User: The target is a putative oxidoreductase from Mycobacteriales.

Target sequence: MVRPLEGRVAFITGAARGQGRAHAVRLAADGANVIAVDVCEQIASVPYPLGTVDDLAETAKLVEDTGARIVARQGDVRDRASLSAAVQAGVDEFGRLDIVVANAGIAPMQSGEDGWRDVIDVNLTGVYHTVEVAIPAMVDQGTGGSIVLISSAAGLAGIGSTDAGLLAMPPPNTGSSD

Starting minibinder: DNGLTVEPISEGPIESTYKVVMNGYDIDMTVTLLPPLDEAHKDVTRLAIDLLAKRRGEKKEVPIDVLLIIHQ

Predicted complex (target, then binder):
């Protein structure tokens, strides 16, 4: 009997700390090799610490401690090219892509125009970019795959009772492909 | 986003279908609103998004299972 994800490859965004790190380590413990991406920079509108380069290095160490391999790259889900490069580096190393966890997200405490823009850029556009870079690999390898998209309106509710409705659950017709 | 188009095919309260073109790929997309896992998670919205995707010009469709989770 082998681990259930042995031989599979998982791509996780927002992987430097928190829930993204936990996803990376859990998937690795189940046998998957990991492609981990995090912007590793603070975003001005976000009042709490985001992941750092050292945090991402720690995630990589924790993944390696399970016996899995990892490609860890700094990349920004808001920047399609940066994200595509990070995914490609991992796919070049591991030869496939099977699982995606789009975990990168922010909850700015400021409700101004910059906080609103950063939420849209990360939580909506960034998720779209994550799906967009993953679909070609899954289709071209012929195996398909699974994608989990995680978003949080709770931080927006805490900042933006005045931003009501903007990141409300889209109707069923607005999925990750926007 | 140049290279992305989304055409609604049918739209209902629980399920909607779309024809999606994404930069060289054709995708049939079905979005289904899932019930909450339990009462403790009634504020967590879950969408099942079933993709049948192919490279434009090819016939083979590849299934991709997407789960979108939105925490309130």

Every structure here, and every gain, loss or lack of effect, is a computed estimate rather than a measurement.

What does Asp1Arg do to the binder in the first round?

Model: Predicted binding is essentially unchanged. Asp1, at the tip of the binder's opening loop, only grazes target Tyr128, and arginine finds no lasting partner. Reversing the charge here brings no evident benefit, so the starting design remains the current lead.

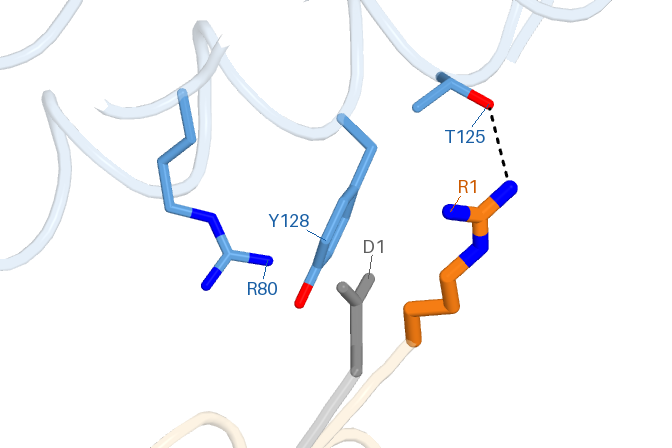
Asp1Arg near target Arg80, Thr125 and Tyr128, with the old side chain gray, the new one orange and target residues blue. The close-ups each come from a single predicted structure, whose polar contacts are dashed; the text follows the consensus of the predictions, so the two can differ.

User: What about Glu11Arg?

Model: This replacement is predicted to be neutral and is not kept. Position 11, in the binder's first strand, makes no consistent contact with the target as either residue, which probably explains why its charge matters little.

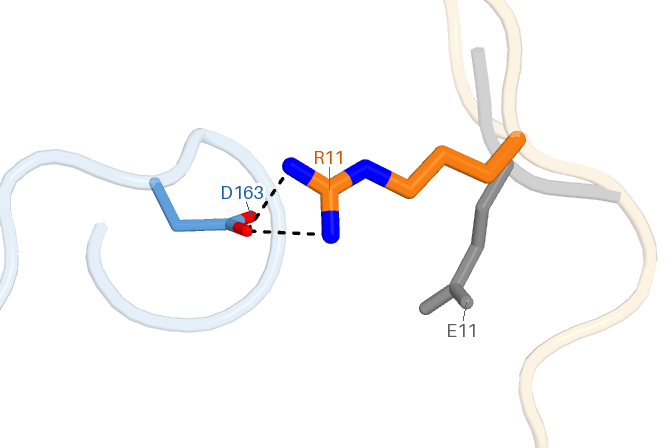
Glu11Arg near target Asp163, with the old binder overlaid on the new pose.

User: How does the pair Met22Leu/Leu47Tyr fare?

Model: Predicted binding is improved, and this becomes the current lead. In the binder's second strand, Met22 lay against target Glu132 and Ile135, whereas Leu22 rests against Tyr128 and Glu132. A branched, less flexible hydrophobic side chain may suit that helical surface. In the fourth strand, Leu47 had no regular partner, but Tyr47 hydrogen-bonds to the backbone of target Met169 and leans on Pro170. The binder also repositions, and its Ile64 leaves target Ile135. This round alone cannot apportion the credit.

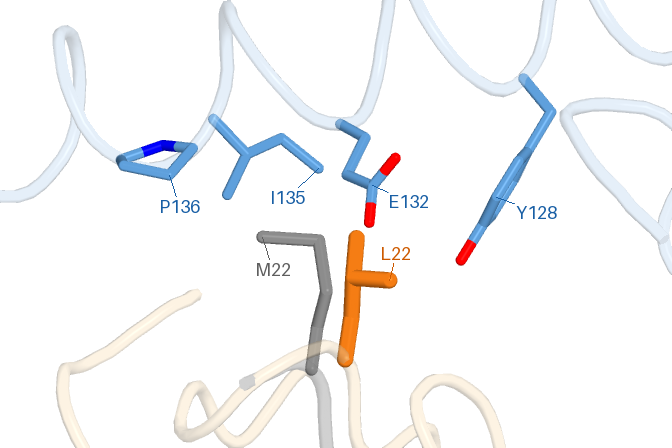
Met22Leu with target Tyr128, Glu132, Ile135 and Pro136.

User: And Tyr18Met/Asn23Ile, made on that lead?

Model: The design is much less likely to bind, by the model, and both replacements are dropped. Tyr18, in the second strand, only brushed target Thr174, while the loop residue Asn23 hydrogen-bonded to target Glu132. Isoleucine's side chain cannot make that bond, a plausible cause. However, the variant has no reliably placed complex to inspect, and either replacement could be responsible.

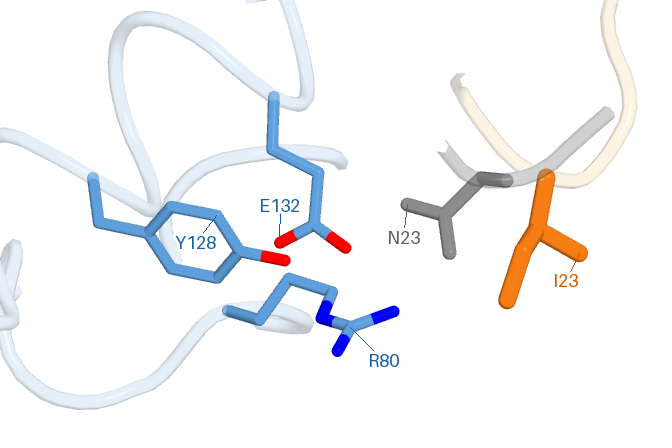
Asn23Ile near target Arg80, Tyr128 and Glu132, with the variant superimposed on the earlier design's pose.

User: What happens with Tyr47Leu, which restores the original residue?

Model: Predicted binding stays about level. Leucine gives up the hydrogen bond to target Met169 and the contact with Pro170 at little apparent cost. Since this variant differs from the start only by Met22Leu, that replacement probably supplied most of the earlier gain. The current lead keeps Tyr47.

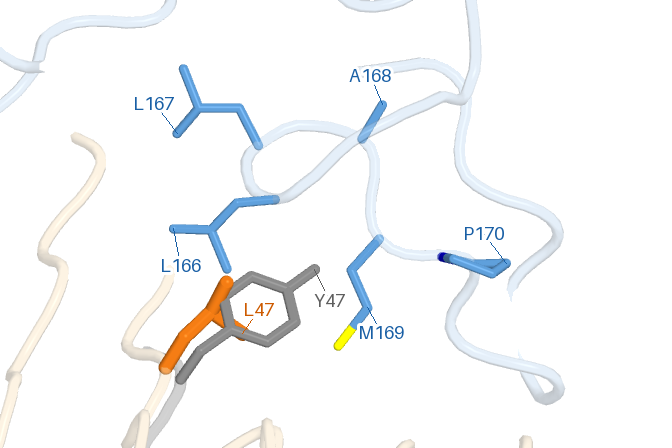
Tyr47Leu beside the target stretch from Leu166 to Pro170.

User: Does Lys60Arg change anything?

Model: The design is about as likely to bind, by the model, so Lys60 stays. This binder loop residue skims target Gly142, and arginine extends that light touch to Val139 and Asp140. Binder Tyr25 also settles against Asp140. Arginine keeps the positive charge but forms no salt bridge, so the exchange seems to add little.

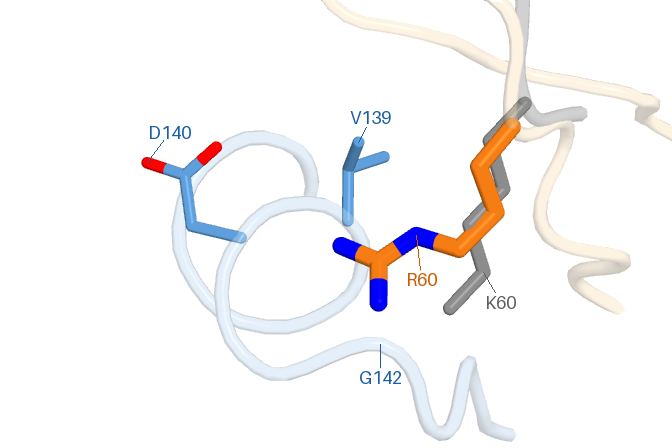
Lys60Arg with target Val139, Asp140 and Gly142.

User: What is the effect of Ile64Asp?

Model: It is predicted to destabilize the complex severely and is rejected. Ile64, in the binder's fifth strand, nestles against target Met138 and Ile147, where a helix meets a strand. With aspartate, no dependable binding arrangement emerges. The likely reason is that a short, charged side chain loses the hydrophobic packing and is costly to shield from water.

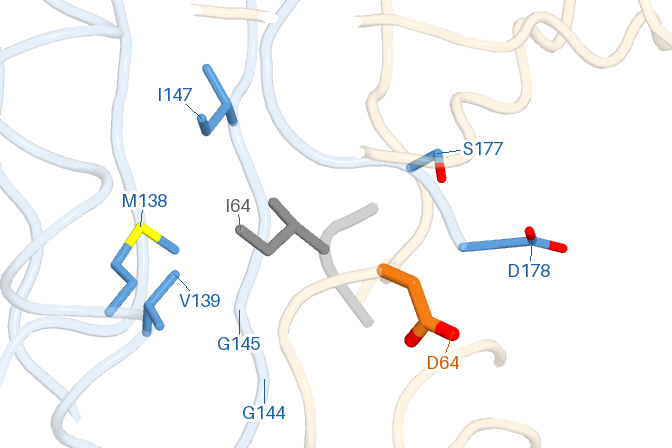
Ile64Asp with nearby target residues, including Met138, Val139 and Ile147.

User: And next door, Asp65Arg?

Model: Predicted binding is reduced, so Asp65 is retained. Both residues make backbone hydrogen bonds to target Gly145 and Ile147, part of the pairing between the binder's fifth strand and a target strand. Arginine additionally reaches target Leu166 and Pro172 as the binder shifts. A long, positive side chain may sit poorly by those nonpolar residues, though the contacts do not establish the cause.

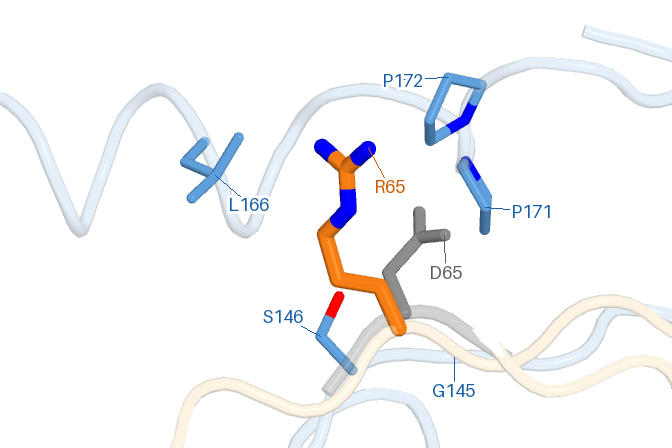
Asp65Arg near target Gly145, Ser146, Leu166, Pro171 and Pro172, with the old binder overlaid on the new pose.

User: How does Pro13Val turn out?

Model: It is predicted to be deleterious and is not adopted. Neither residue at this binder loop position keeps hold of the target, so contacts do not explain the loss. Proline restricts the backbone and may help shape the loop between the first two strands.

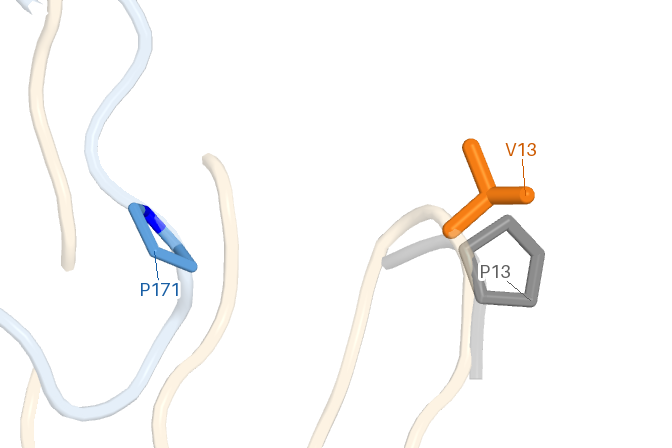
Pro13Val near target Pro171.

User: What does Asp1Ser do?

Model: This replacement is predicted to be beneficial, and it joins Leu22 and Tyr47 in the current lead. Asp1 has no persistent contact in the preceding lead, and serine just reaches target Arg80. The binder resettles, bringing its Tyr18 against target Pro171 and its Tyr25 against Asp140. Arginine at position 1 was neutral in the starting design, so removing the negative charge may not be enough. A small, uncharged residue may allow a better overall seating.

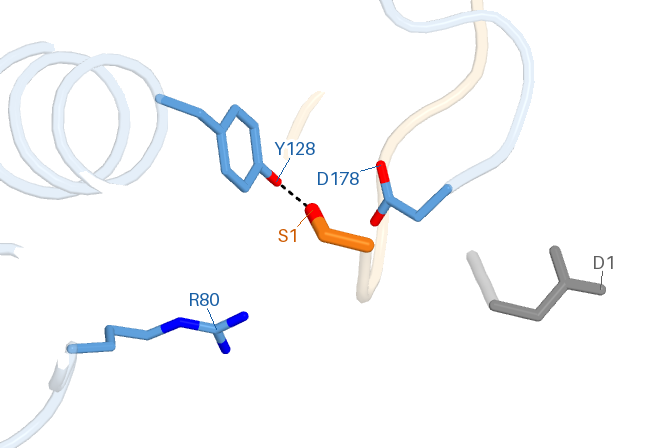
Asp1Ser near target Arg80, Tyr128 and Asp178, with the old binder overlaid on the new pose.

User: What about Leu4Gln?

Model: Predicted binding is sharply reduced, and Leu4 stays. From the binder's first strand, leucine lies against the ring of target Tyr128, a contact the polar glutamine does not maintain. Binder Tyr18 and Tyr47 also part from target Pro171 and Pro170, although Ile64 regains Ile135. Leu4 appears to be a hydrophobic anchor.

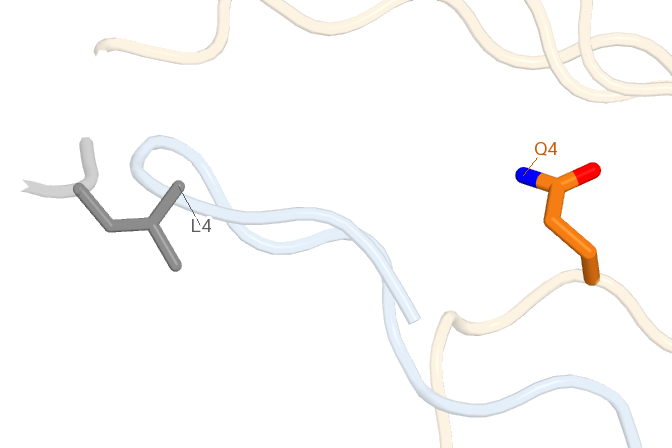
Leu4Gln, with the old binder overlaid on the new pose and no target residue close enough to show.

User: How does Pro63Val compare with the current lead?

Model: It is predicted to be neutral and is not carried forward. Position 63, in the fifth strand, hydrogen-bonds to target Gly145 through its backbone, which valine does too. Binder Val62 gains target Gly144, while Tyr18 and Tyr47 lose Pro171 and Pro170. Those proline contacts therefore seem dispensable, which points to Tyr128 as the important loss in the previous round.

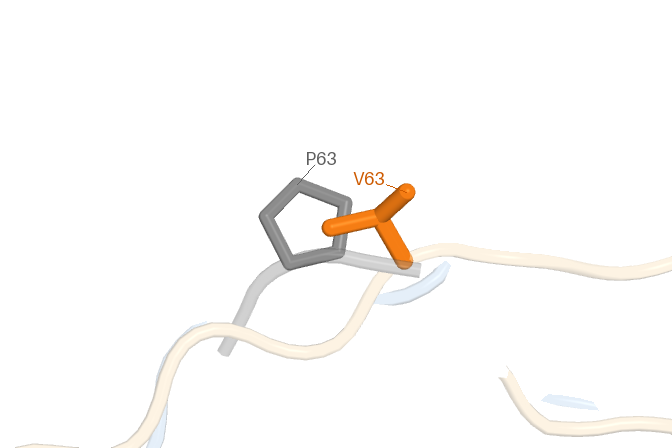
Pro63Val, with no target residue near enough to draw.

User: What comes of Ile64Trp?

Model: The model makes this design far less likely to bind, and it is discarded. Isoleucine touches target Met138, Gly144 and Ile147; tryptophan keeps these and spreads to Ile135, Val139 and Gly145. The binder moves, with its Ile69 and His71 gaining target Ile150 and Ser152, but Leu22 comes away from Tyr128 and Glu132, and Tyr18 from Pro171. The bulky ring may push the binder off its preferred seat. Together with the aspartate result, this suggests that the site needs both hydrophobicity and moderate size.

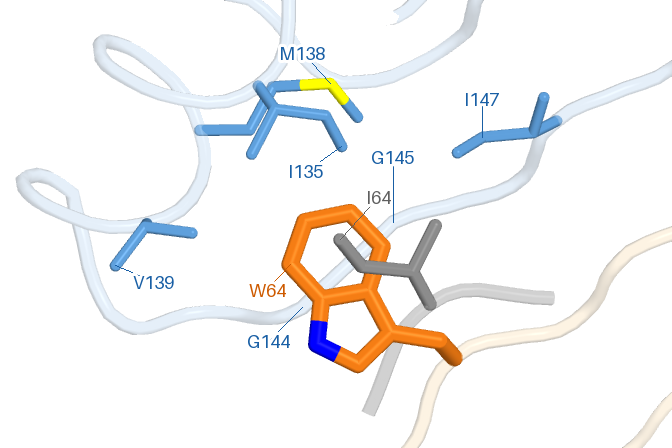
Ile64Trp among target Ile135, Met138, Val139, Gly144, Gly145 and Ile147.

User: And Tyr25Lys?

Model: It is predicted to be strongly deleterious, so Tyr25 remains. In the binder's third strand, tyrosine covers target Ile135, Pro136, Val139 and Asp140 and hydrogen-bonds to Asp140. Lysine forms a salt bridge with Asp140 and still meets Pro136 and Val139, but loses Ile135. Binder Leu22 slides from Tyr128 to Ile135, Asn23 loses its bond to Glu132, and new contacts from binder Ala53 and Arg55 to Val139 do not compensate. A charge pair seems a poor substitute for a broad ring on this largely nonpolar patch.

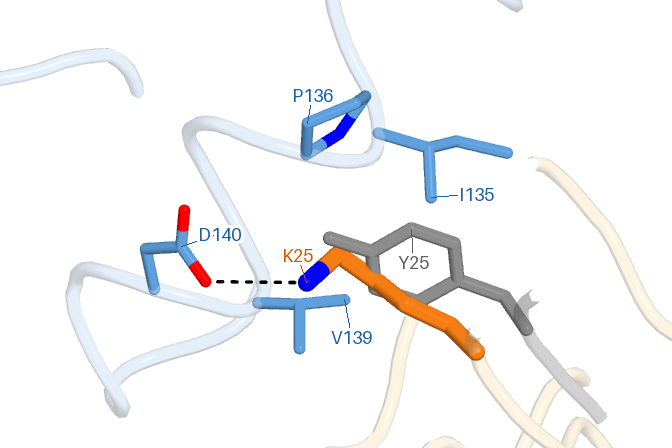
Tyr25Lys with target Ile135, Pro136, Val139 and Asp140.

User: What does Tyr18Lys do?

Model: Predicted binding is reduced, and the current lead stands. Tyr18 rests on target Pro171 and Thr174, whereas lysine meets Pro170 instead. Some packing is gained elsewhere, including binder Val31 against target Met169, but Leu22 again leaves Tyr128 and Asn23 loses its bond to Glu132. The aromatic ring may suit this proline-rich loop and help hold the rest of the binder in place.

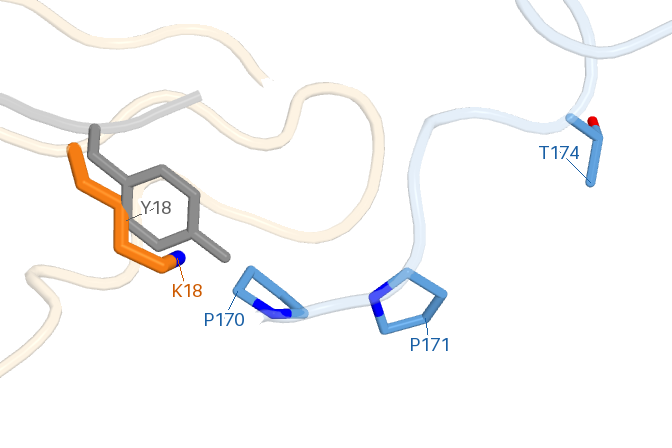
Tyr18Lys with target Pro170, Pro171 and Thr174.

User: What about Pro63Lys?

Model: Predicted binding is effectively unchanged, so Pro63 stays. As with valine, the backbone bond to target Gly145 survives, binder Val62 picks up Gly144, and Tyr18 and Tyr47 release the target prolines. The position probably tolerates such different side chains because it binds through its main chain.

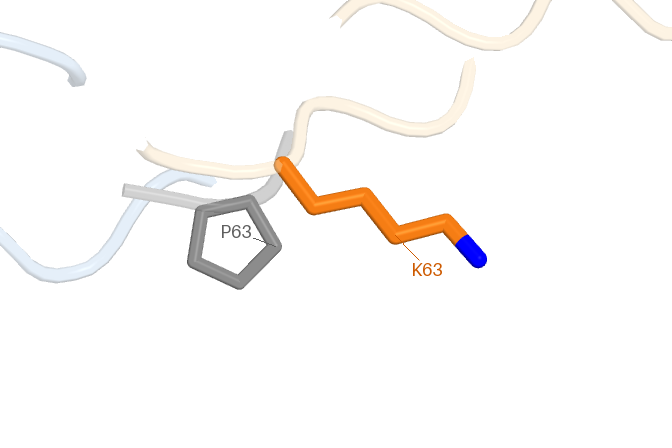
Pro63Lys, with no target residue within drawing range.

User: Which design is best overall, and what does this target want from a binder?

Model: The best is Asp1Ser/Met22Leu/Leu47Tyr, with a confidently modelled interface and predicted binding greatly improved over the start.

Final sequence: SNGLTVEPISEGPIESTYKVVLNGYDIDMTVTLLPPLDEAHKDVTRYAIDLLAKRRGEKKEVPIDVLLIIHQ

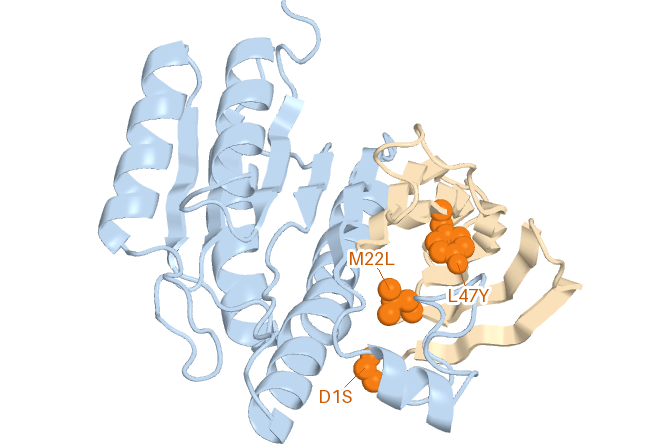
The whole final complex, with the target pale blue, the binder pale orange and the side chains that differ from the start as orange spheres.

The predictions favor a binder strand paired along target Gly145 to Ala153, through the backbones of binder residues 63, 65, 67, 69 and 71. Hydrophobic side chains accompany it: Ile64 against target Met138 and Ile147, and Val66 and Leu68 against Leu149, though the latter two are untested.

On the target's helical surface, they favor leucines at binder positions 4 and 22 against Tyr128, and tyrosine at 25 to cover Ile135, Pro136 and Val139 while bonding to Asp140. Binder Asn23 hydrogen-bonds to target Glu132 and Arg55 forms a salt bridge with Asp140, but neither is tested alone. Elsewhere in the binder, serine is preferred at 1 and tyrosine at 18, while 11, 47, 60 and 63 tolerate the alternatives tried.

The predictions argue against a polar residue such as glutamine at 4, negative charge or great bulk at 64, lysine at 18 or 25, arginine at 65 and valine in place of Pro13. Extra contacts alone do not improve predicted binding, especially when the existing hydrophobic anchors are displaced.